Client: This site mixes exposed aromatic and aliphatic side chains with many arginines. How does a binder cover the greasy parts while satisfying the charges beside them?

Consultant: That is the problem posed by the thiazole tautomerase TenI from Thermoactinomycetaceae. Every structure here is modelled, and each effect on binding comes from a calculation, not a measurement.

Client: The target sequence is: MRLHLITPENSSFQTLLTTIPLLQQDFDMLHLRLHYFSDQKLLSLVKELRNQSFPDSKLLLHDRPHLVAELGLSHVQIGFRSPRFEVVKKRYPFLKIGVSVHSLREMEQAKEADFFMLGHIYQTASKPNKQPLGEKEAEQIIETINQPVIAIGGIQPAHITPLHQIGFHGVAVMGGVLNMDKPVEALASYNRARRELNV

The starting minibinder, 76 residues long, is: DFEEEIDLIFDIFIAILDLLGDIMEVLRDRGEEELMEEAREVFDELFEALMDLDDIVMNLKAIENGGPPRRYRRYR

Predicted structure:
């Protein structure tokens, strides 16, 4: 079961550089979803993460396929604020392209995506007025898809076992780790639940 | 040379794409699907134009330095 961490939208440059090394890379992917960073500020952040020996293979940028290509990274996540999948695929055919979706209809609009991020699965503070999909609808969607699907939205450690049984490839966590007062302890709780999958 | 002006142009286009993203969110939230799709078409067209400009600029820099153009711009 893969674990993805997503930067909170209002993350600061300095807070990320302080916090990310403390996590000791005990996760599979770091998503840089930093809407308010300029391209230059995002390039600088990746340079500093490299200086801290953070591996490129664990980096994924949201919304900015041109920066992924410029930096020599391999993964991009596209969603509502991105160029559409066909535009990105045509210009950057060698990138691994994830598509953020909320329904089977949205998945069908990007049939050739390399993977999907499906949300929001559970109630979350970031979307307080929106109905979550829930496990039953998520299971129905997963049964129709051959690509890897990452679950997002309100994911807590206790959800890892049921999401794994449904057939999710992984989970993505934004506020549940990187926005916590004790991010190392929060990460450990997700990793403890992941290790229990082999029991 | 042109490097500072080109960087400013890229920053301006990125700001325009961000504004279109904000506009698309407002239109979606108001149920204005047709206008939202029109804004998305403009978003994609501006993104493509900006990337075409970036390809031209990077090829010019490669020519000035005696090197081949960057590989990632050749994949389609």
């Amino acid at each position: 079961m893969r674990l993805h961490l997503i930067t909170p939208e209002n993350s600061s440059f300095q807070t990320l550089l302080t916090t990310i090394p403390l996590l000791q890379q005990d996760f599979d992917m770091l998503h840089l979803r930093l809407h308010y960073f300029s391209d230059q500020k995002l390039l600088s952040l990746v340079k500093e993460l490299r200086n801290q020996s953070f591996p490129d293979s664990k980096l994924l940028l949201h919304d900015r396929p041109h920066l992924v290509a410029e930096l020599g990274l391999s993964h991009v996540q596209i969603g509502f604020r991105s160029p559409r999948f066909e535009v990105v695929k045509k210009r950057y055919p060698f990138l691994k392209i994830g598509v953020s979706v909320h329904s089977l209809r949205e998945m069908e609009q990007a049939k050739e995506a390399d993977f999907f991020m499906l949300g929001h699965i559970y109630q979350t503070a970031s979307k307080p007025n929106k109905q979550p999909l829930g496990e039953k609808e998520a299971e129905q969607i997963i049964e129709t898809i051959n690509q890897p699907v990452i679950a997002i939205g309100g994911i807590q450690p206790a959800h890892i076992t049921p999401l794994h049984q449904i057939g999710f490839h992984g989970v993505a966590v934004m506020g549940g780790v990187l926005n916590m007062d004790k991010p190392v302890e929060a990460l450990a709780s997700y990793n403890r639940a992941r290790r229990e999958l082999n029991v | 040379d042109f490097e500072e002006e080109i960087d400013l142009i890229f920053d301006i286009f990125i700001a325009i794409l961000d504004l279109l993203g904000d506009i698309m969110e407002v239109l979606r939230d108001r149920g204005e699907e047709e206008l939202m799709e029109e804004a998305r078409e403009v978003f994609d067209e501006l993104f493509e134009a900006l990337m075409d400009l970036d390809d031209i600029v990077m090829n010019l820099k490669a020519i000035e330095n005696g090197g081949p153009p960057r590989r990632y711009r050749r994949y389609r």

Trial 1 makes R40A and R76Q in the binder. What do those arginines touch?

Consultant: Arg40, in helix 2, hydrogen-bonds to the backbone of the target's Phe80 and packs against Phe80 and Arg84. Arg76, in the tail, has no lasting contact. The pair is predicted to weaken binding sharply. Ala40 touches only Arg84, so the lost reach and hydrogen bond are the likely cause, though neither mutation is tested alone.

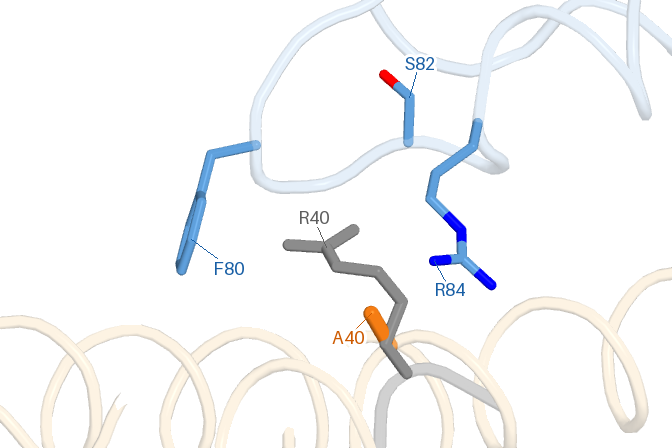
R40A near the target's Phe80, Ser82 and Arg84, with the old side chain gray, the new one orange and target residues blue. Each close-up shows one of several predicted models, with close polar atoms joined by dashes; the text goes by what most predictions agree on, which may be fewer bonds.

Client: What about M51Y in trial 2?

Consultant: Met51, in helix 2, rests against the target's His66 and Arg91. The variant scores far below the starting design. Tyrosine keeps both partners, adds Pro65 and Tyr92, and makes a backbone hydrogen bond to Arg91, so the contacts don't explain the loss. Its hydroxyl may be hard to accommodate.

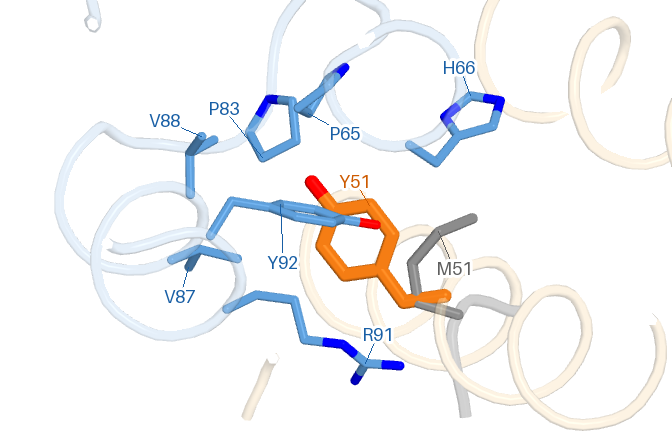
M51Y among the target's Pro65, His66, Pro83, Val87, Val88, Arg91 and Tyr92.

Client: Trial 3 is R70N.

Consultant: The binder's Arg70 sits in the tail with no steady hold on the target. Computed binding is essentially unchanged. Asparagine finds no partner either, which probably explains the indifference. The starting design remains the working design.

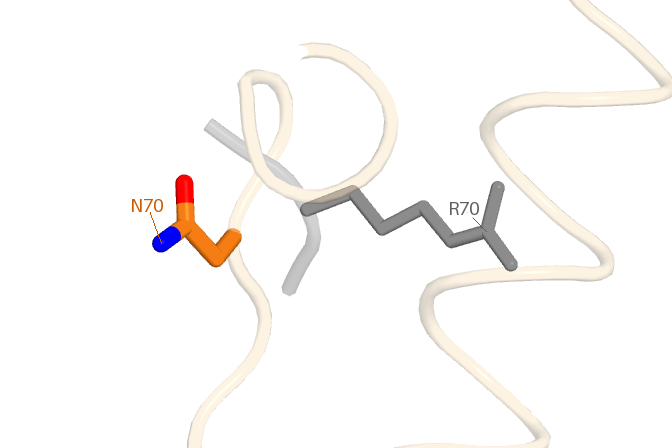
R70N, with the old binder laid onto the new pose and no target residue close enough to draw.

Client: And I14N in trial 4?

Consultant: Ile14, in helix 1, only grazes the target's Asp39 and His66. The prediction comes out about level. Asn14 hydrogen-bonds to Asp39, but an exposed amide bonds well to water too, so the net gain may be negligible. The mutation is not kept.

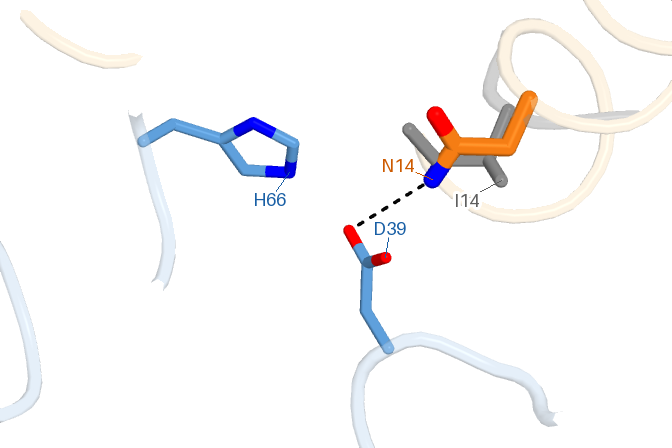
I14N beside the target's Asp39 and His66.

Client: Trial 5 combines D44L and D55E.

Consultant: Both are in helix 2. Asp44 forms a salt bridge with the target's Arg84, hydrogen-bonds to its backbone and touches Val87, while Asp55 pairs with Arg91. Computed binding goes down steeply, and the variant has no reliable placement on the target. Leucine cannot replace Asp44's polar bonds, which makes it the natural suspect, but the longer acid at 55 could contribute.

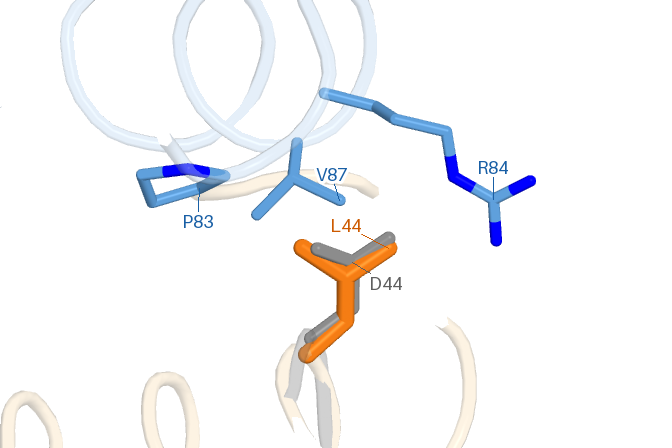
D44L near the target's Pro83, Arg84 and Val87, with the variant laid onto the earlier design's pose.

Client: What happens with M24V and R40L in trial 6?

Consultant: Met24, in helix 1, and Arg40 both lie against the target's Phe80, with Arg40 also bonding to its backbone. This variant comes out far behind in the prediction, and its pose is too uncertain to read contacts from. Valine is shorter than methionine and leucine's side chain cannot hydrogen-bond, so either might loosen the hold on Phe80.

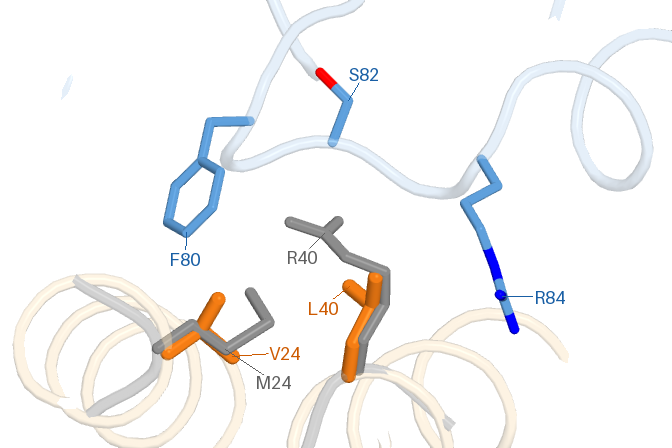
R40L and M24V near the target's Phe80, Ser82 and Arg84, with the variant laid onto the earlier design's pose.

Client: Trial 7 reverses a charge with E25K.

Consultant: Glu25, in helix 1, packs against the target's Phe80 and forms a salt bridge with Arg81. The reversal is predicted to weaken binding. Lys25 merely brushes Phe80, the bridge is gone, and the binder's Gly21 loses its backbone hydrogen bond to Arg81. That arginine appears to favor an acidic neighbor.

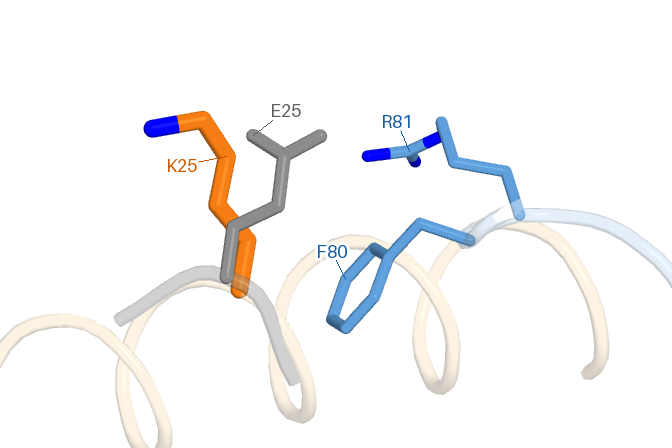
E25K beside the target's Phe80 and Arg81.

Client: Trial 8 pairs D22E with R70Q.

Consultant: Asp22, in helix 1, also bridges to the target's Arg81, while the binder's Arg70 has no stable partner. The variant scores below the working design. Glu22 hardly reaches Arg81, and Gly21's bond is lost again. Gln70 stays free, and that position tolerates asparagine, so I suspect the extra methylene at 22 misplaces the carboxylate.

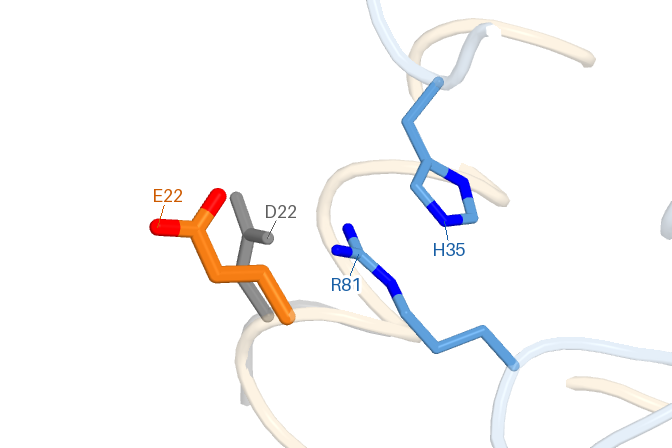
D22E near the target's His35 and Arg81.

Client: How does D18N fare in trial 9?

Consultant: Asp18, in helix 1, makes a backbone hydrogen bond to the target's Arg81. The mutation is predicted to strengthen binding, and the variant becomes the working design. Asn18 keeps that bond, adds one to the backbone of the target's His35 and packs against Tyr36. An amide can donate a hydrogen bond where a carboxylate cannot, which may be the advantage.

The pose also shifts. The binder's Asp7 meets the target's Gln40 and Ile14 meets Arg64, while Gly21 lets go of Arg81, and Met36 and Arg40 stop packing on Phe80.

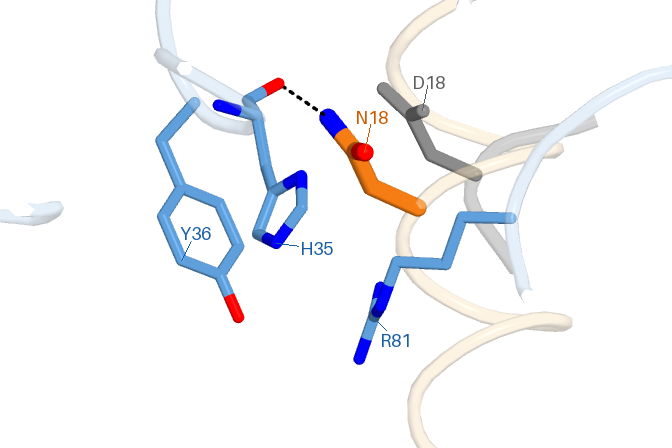
D18N with the target's His35, Tyr36 and Arg81.

Client: Trial 10 makes R40Q on that background.

Consultant: The binder's Arg40 now hydrogen-bonds to the backbone of the target's Phe80 and Ser82, despite the like charge of Arg84 nearby. Computed binding drops a long way. Gln40 keeps the Ser82 bond and packs against Arg84, but misses Phe80, and the binder shifts, losing the new Asp7 and Ile14 contacts. Together with the alanine and leucine variants, this suggests that the position needs arginine's length and its several hydrogen-bond donors.

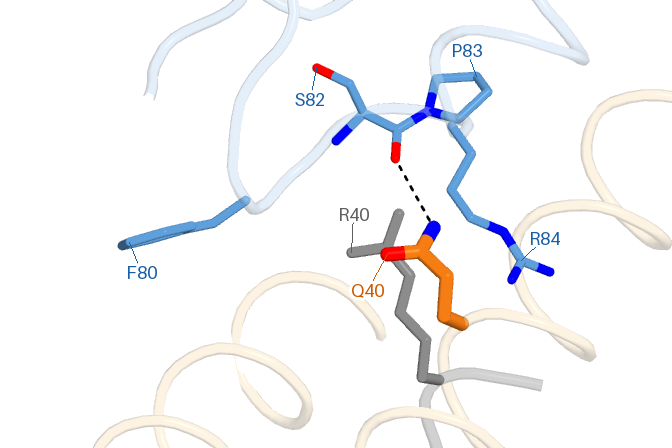
R40Q near the target's Phe80, Ser82, Pro83 and Arg84.

Client: Trial 11 brings M51F and K61R.

Consultant: Met51 now lies against the target's Pro83, Arg91 and Tyr92, and Lys61, further along helix 2, just skims the target's Glu70. The variant scores about the same, so neither mutation is kept. Phe51 adds Pro65, His66 and Val87, and Arg61 bridges to Glu70. However, the binder's Met58 and Tyr72 lose their packing, so gains and losses may cancel.

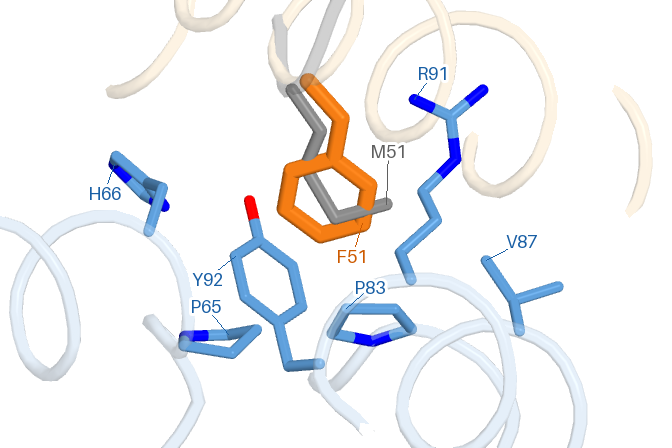
M51F among the target's Pro65, His66, Pro83, Val87, Arg91 and Tyr92.

Client: And R28H with K61R, in trial 12?

Consultant: Arg28, in helix 1, rests on the target's Phe80 close to the positive Lys130, and Lys61 has only its faint touch on Glu70. The pair comes out behind in the prediction. His28 keeps Phe80 and reaches the target's His102 and Glu106, while Arg61 holds nothing steadily. The pose moves, separating Asn18 from Tyr36 and Ile14 from Arg64, which may cost more than the new contacts return.

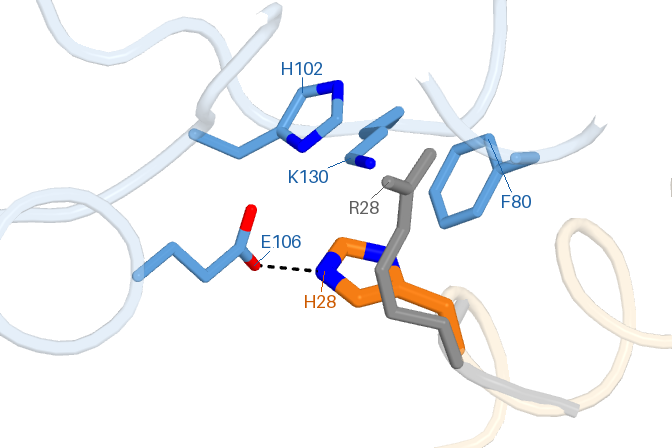
R28H with the target's Phe80, His102, Glu106 and Lys130, the old binder laid onto the new pose.

Client: Trial 13 is F10K with M51Y.

Consultant: Phe10, in helix 1, scarcely meets the target's Asp39, and Met51 packs against Pro83, Arg91 and Tyr92. Computed binding goes down. Lys10 gains no salt bridge, and Tyr51 trades Tyr92 for His66. Nearby, the binder's Glu48 leaves Val87 and Asp52 loses its bridge to Arg91. Tyrosine's showing in trial 2 makes it the likelier cause, though F10K may share the blame.

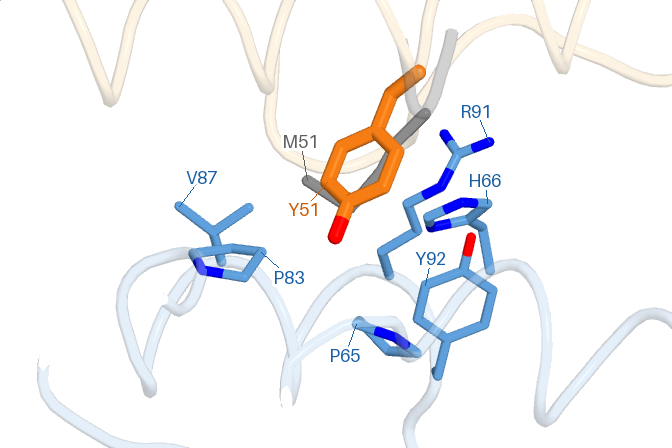
M51Y with the target's Pro65, His66, Pro83, Val87, Arg91 and Tyr92.

Client: What of D54H and K61R in trial 14?

Consultant: Asp54, in helix 2, packs against the target's His66 and sits near the like charge of Glu70, which Lys61 lightly touches. The variant scores above the working design and replaces it, carrying both mutations forward. His54 packs against His66 and Glu70 and hydrogen-bonds to Glu70, and the binder's Phe47 also gains His66. Arg61 remains marginal. Turning repulsion into a hydrogen bond is a plausible explanation, but D54H is never tested alone.

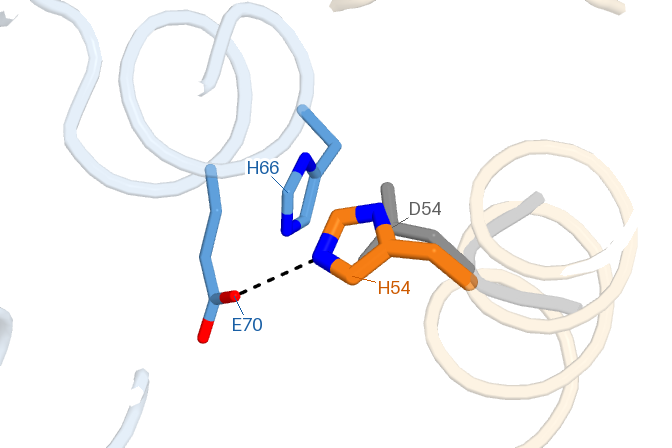
D54H beside the target's His66 and Glu70.

Client: Trial 15 tries R28H with E41D.

Consultant: Arg28 still lies on the target's Phe80 near Lys130, while Glu41, in helix 2, has no steady partner in this pose. The combination is predicted to weaken binding. Asp41 bridges to the target's Arg84, but His28 has no lasting contact, and the binder's Phe47 and Met51 lose Ser82 and Pro83, respectively. As in trial 12, histidine may be a poor substitute for arginine's long side chain.

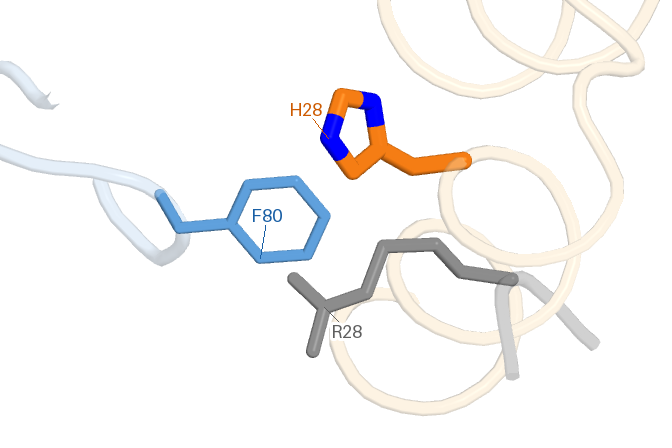
R28H near the target's Phe80.

Client: And E41D alone, in trial 16?

Consultant: It shortens that same unpartnered Glu41. Computed binding stays about where it is, and the mutation is not kept. Asp41 makes no steady contact this time, which points to R28H as the source of the loss in trial 15.

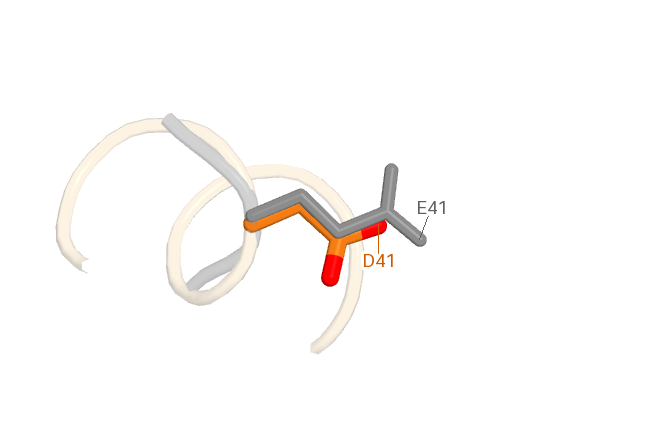
E41D, with no target residue close enough to draw.

Client: Which design is best overall?

Consultant: The one from trial 14, with D18N, D54H and K61R. It scores far above the start, and its interface is modelled with confidence.

Its sequence is: DFEEEIDLIFDIFIAILNLLGDIMEVLRDRGEEELMEEAREVFDELFEALMDLHDIVMNLRAIENGGPPRRYRRYR

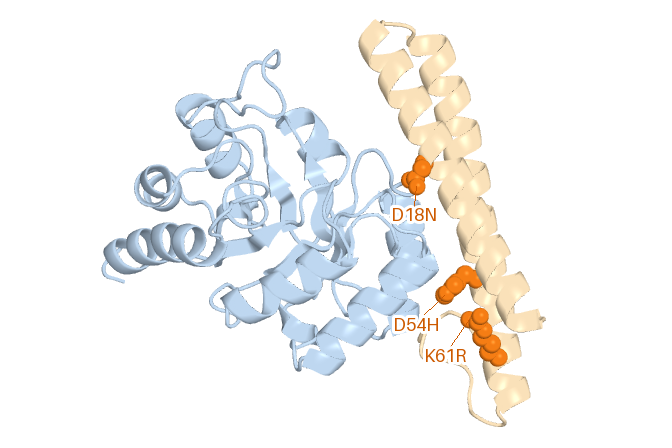
The final complex, with the target pale blue, the binder pale orange and the side chains that differ from the start as orange spheres.

Client: So what does this target want from a binder?

Consultant: The predictions favor acids facing its arginines: Asp22 and Glu25 at Arg81, Asp44 at Arg84, and Asp52 and Asp55 at Arg91. They favor Arg40 for bonding to the backbone of the target's Phe80 and Ser82, with Met24 and Arg28 covering the Phe80 ring. The binder's Phe43, Phe47 and Met51 supply hydrophobic packing around Ser82 and Pro83. Two places appear to prefer a hydrogen-bond donor to an acid: Asn18 by the target's His35 and Tyr36, and probably His54 by its Glu70.

The predictions argue against replacing Arg40, reversing the charge at 25 or putting tyrosine at 51. Less certainly, they disfavor histidine at 28, glutamate at 22 and leucine at 44. Binder positions 14, 41 and 70 tolerate the single mutations tried, and extra contacts alone do not reliably raise computed binding.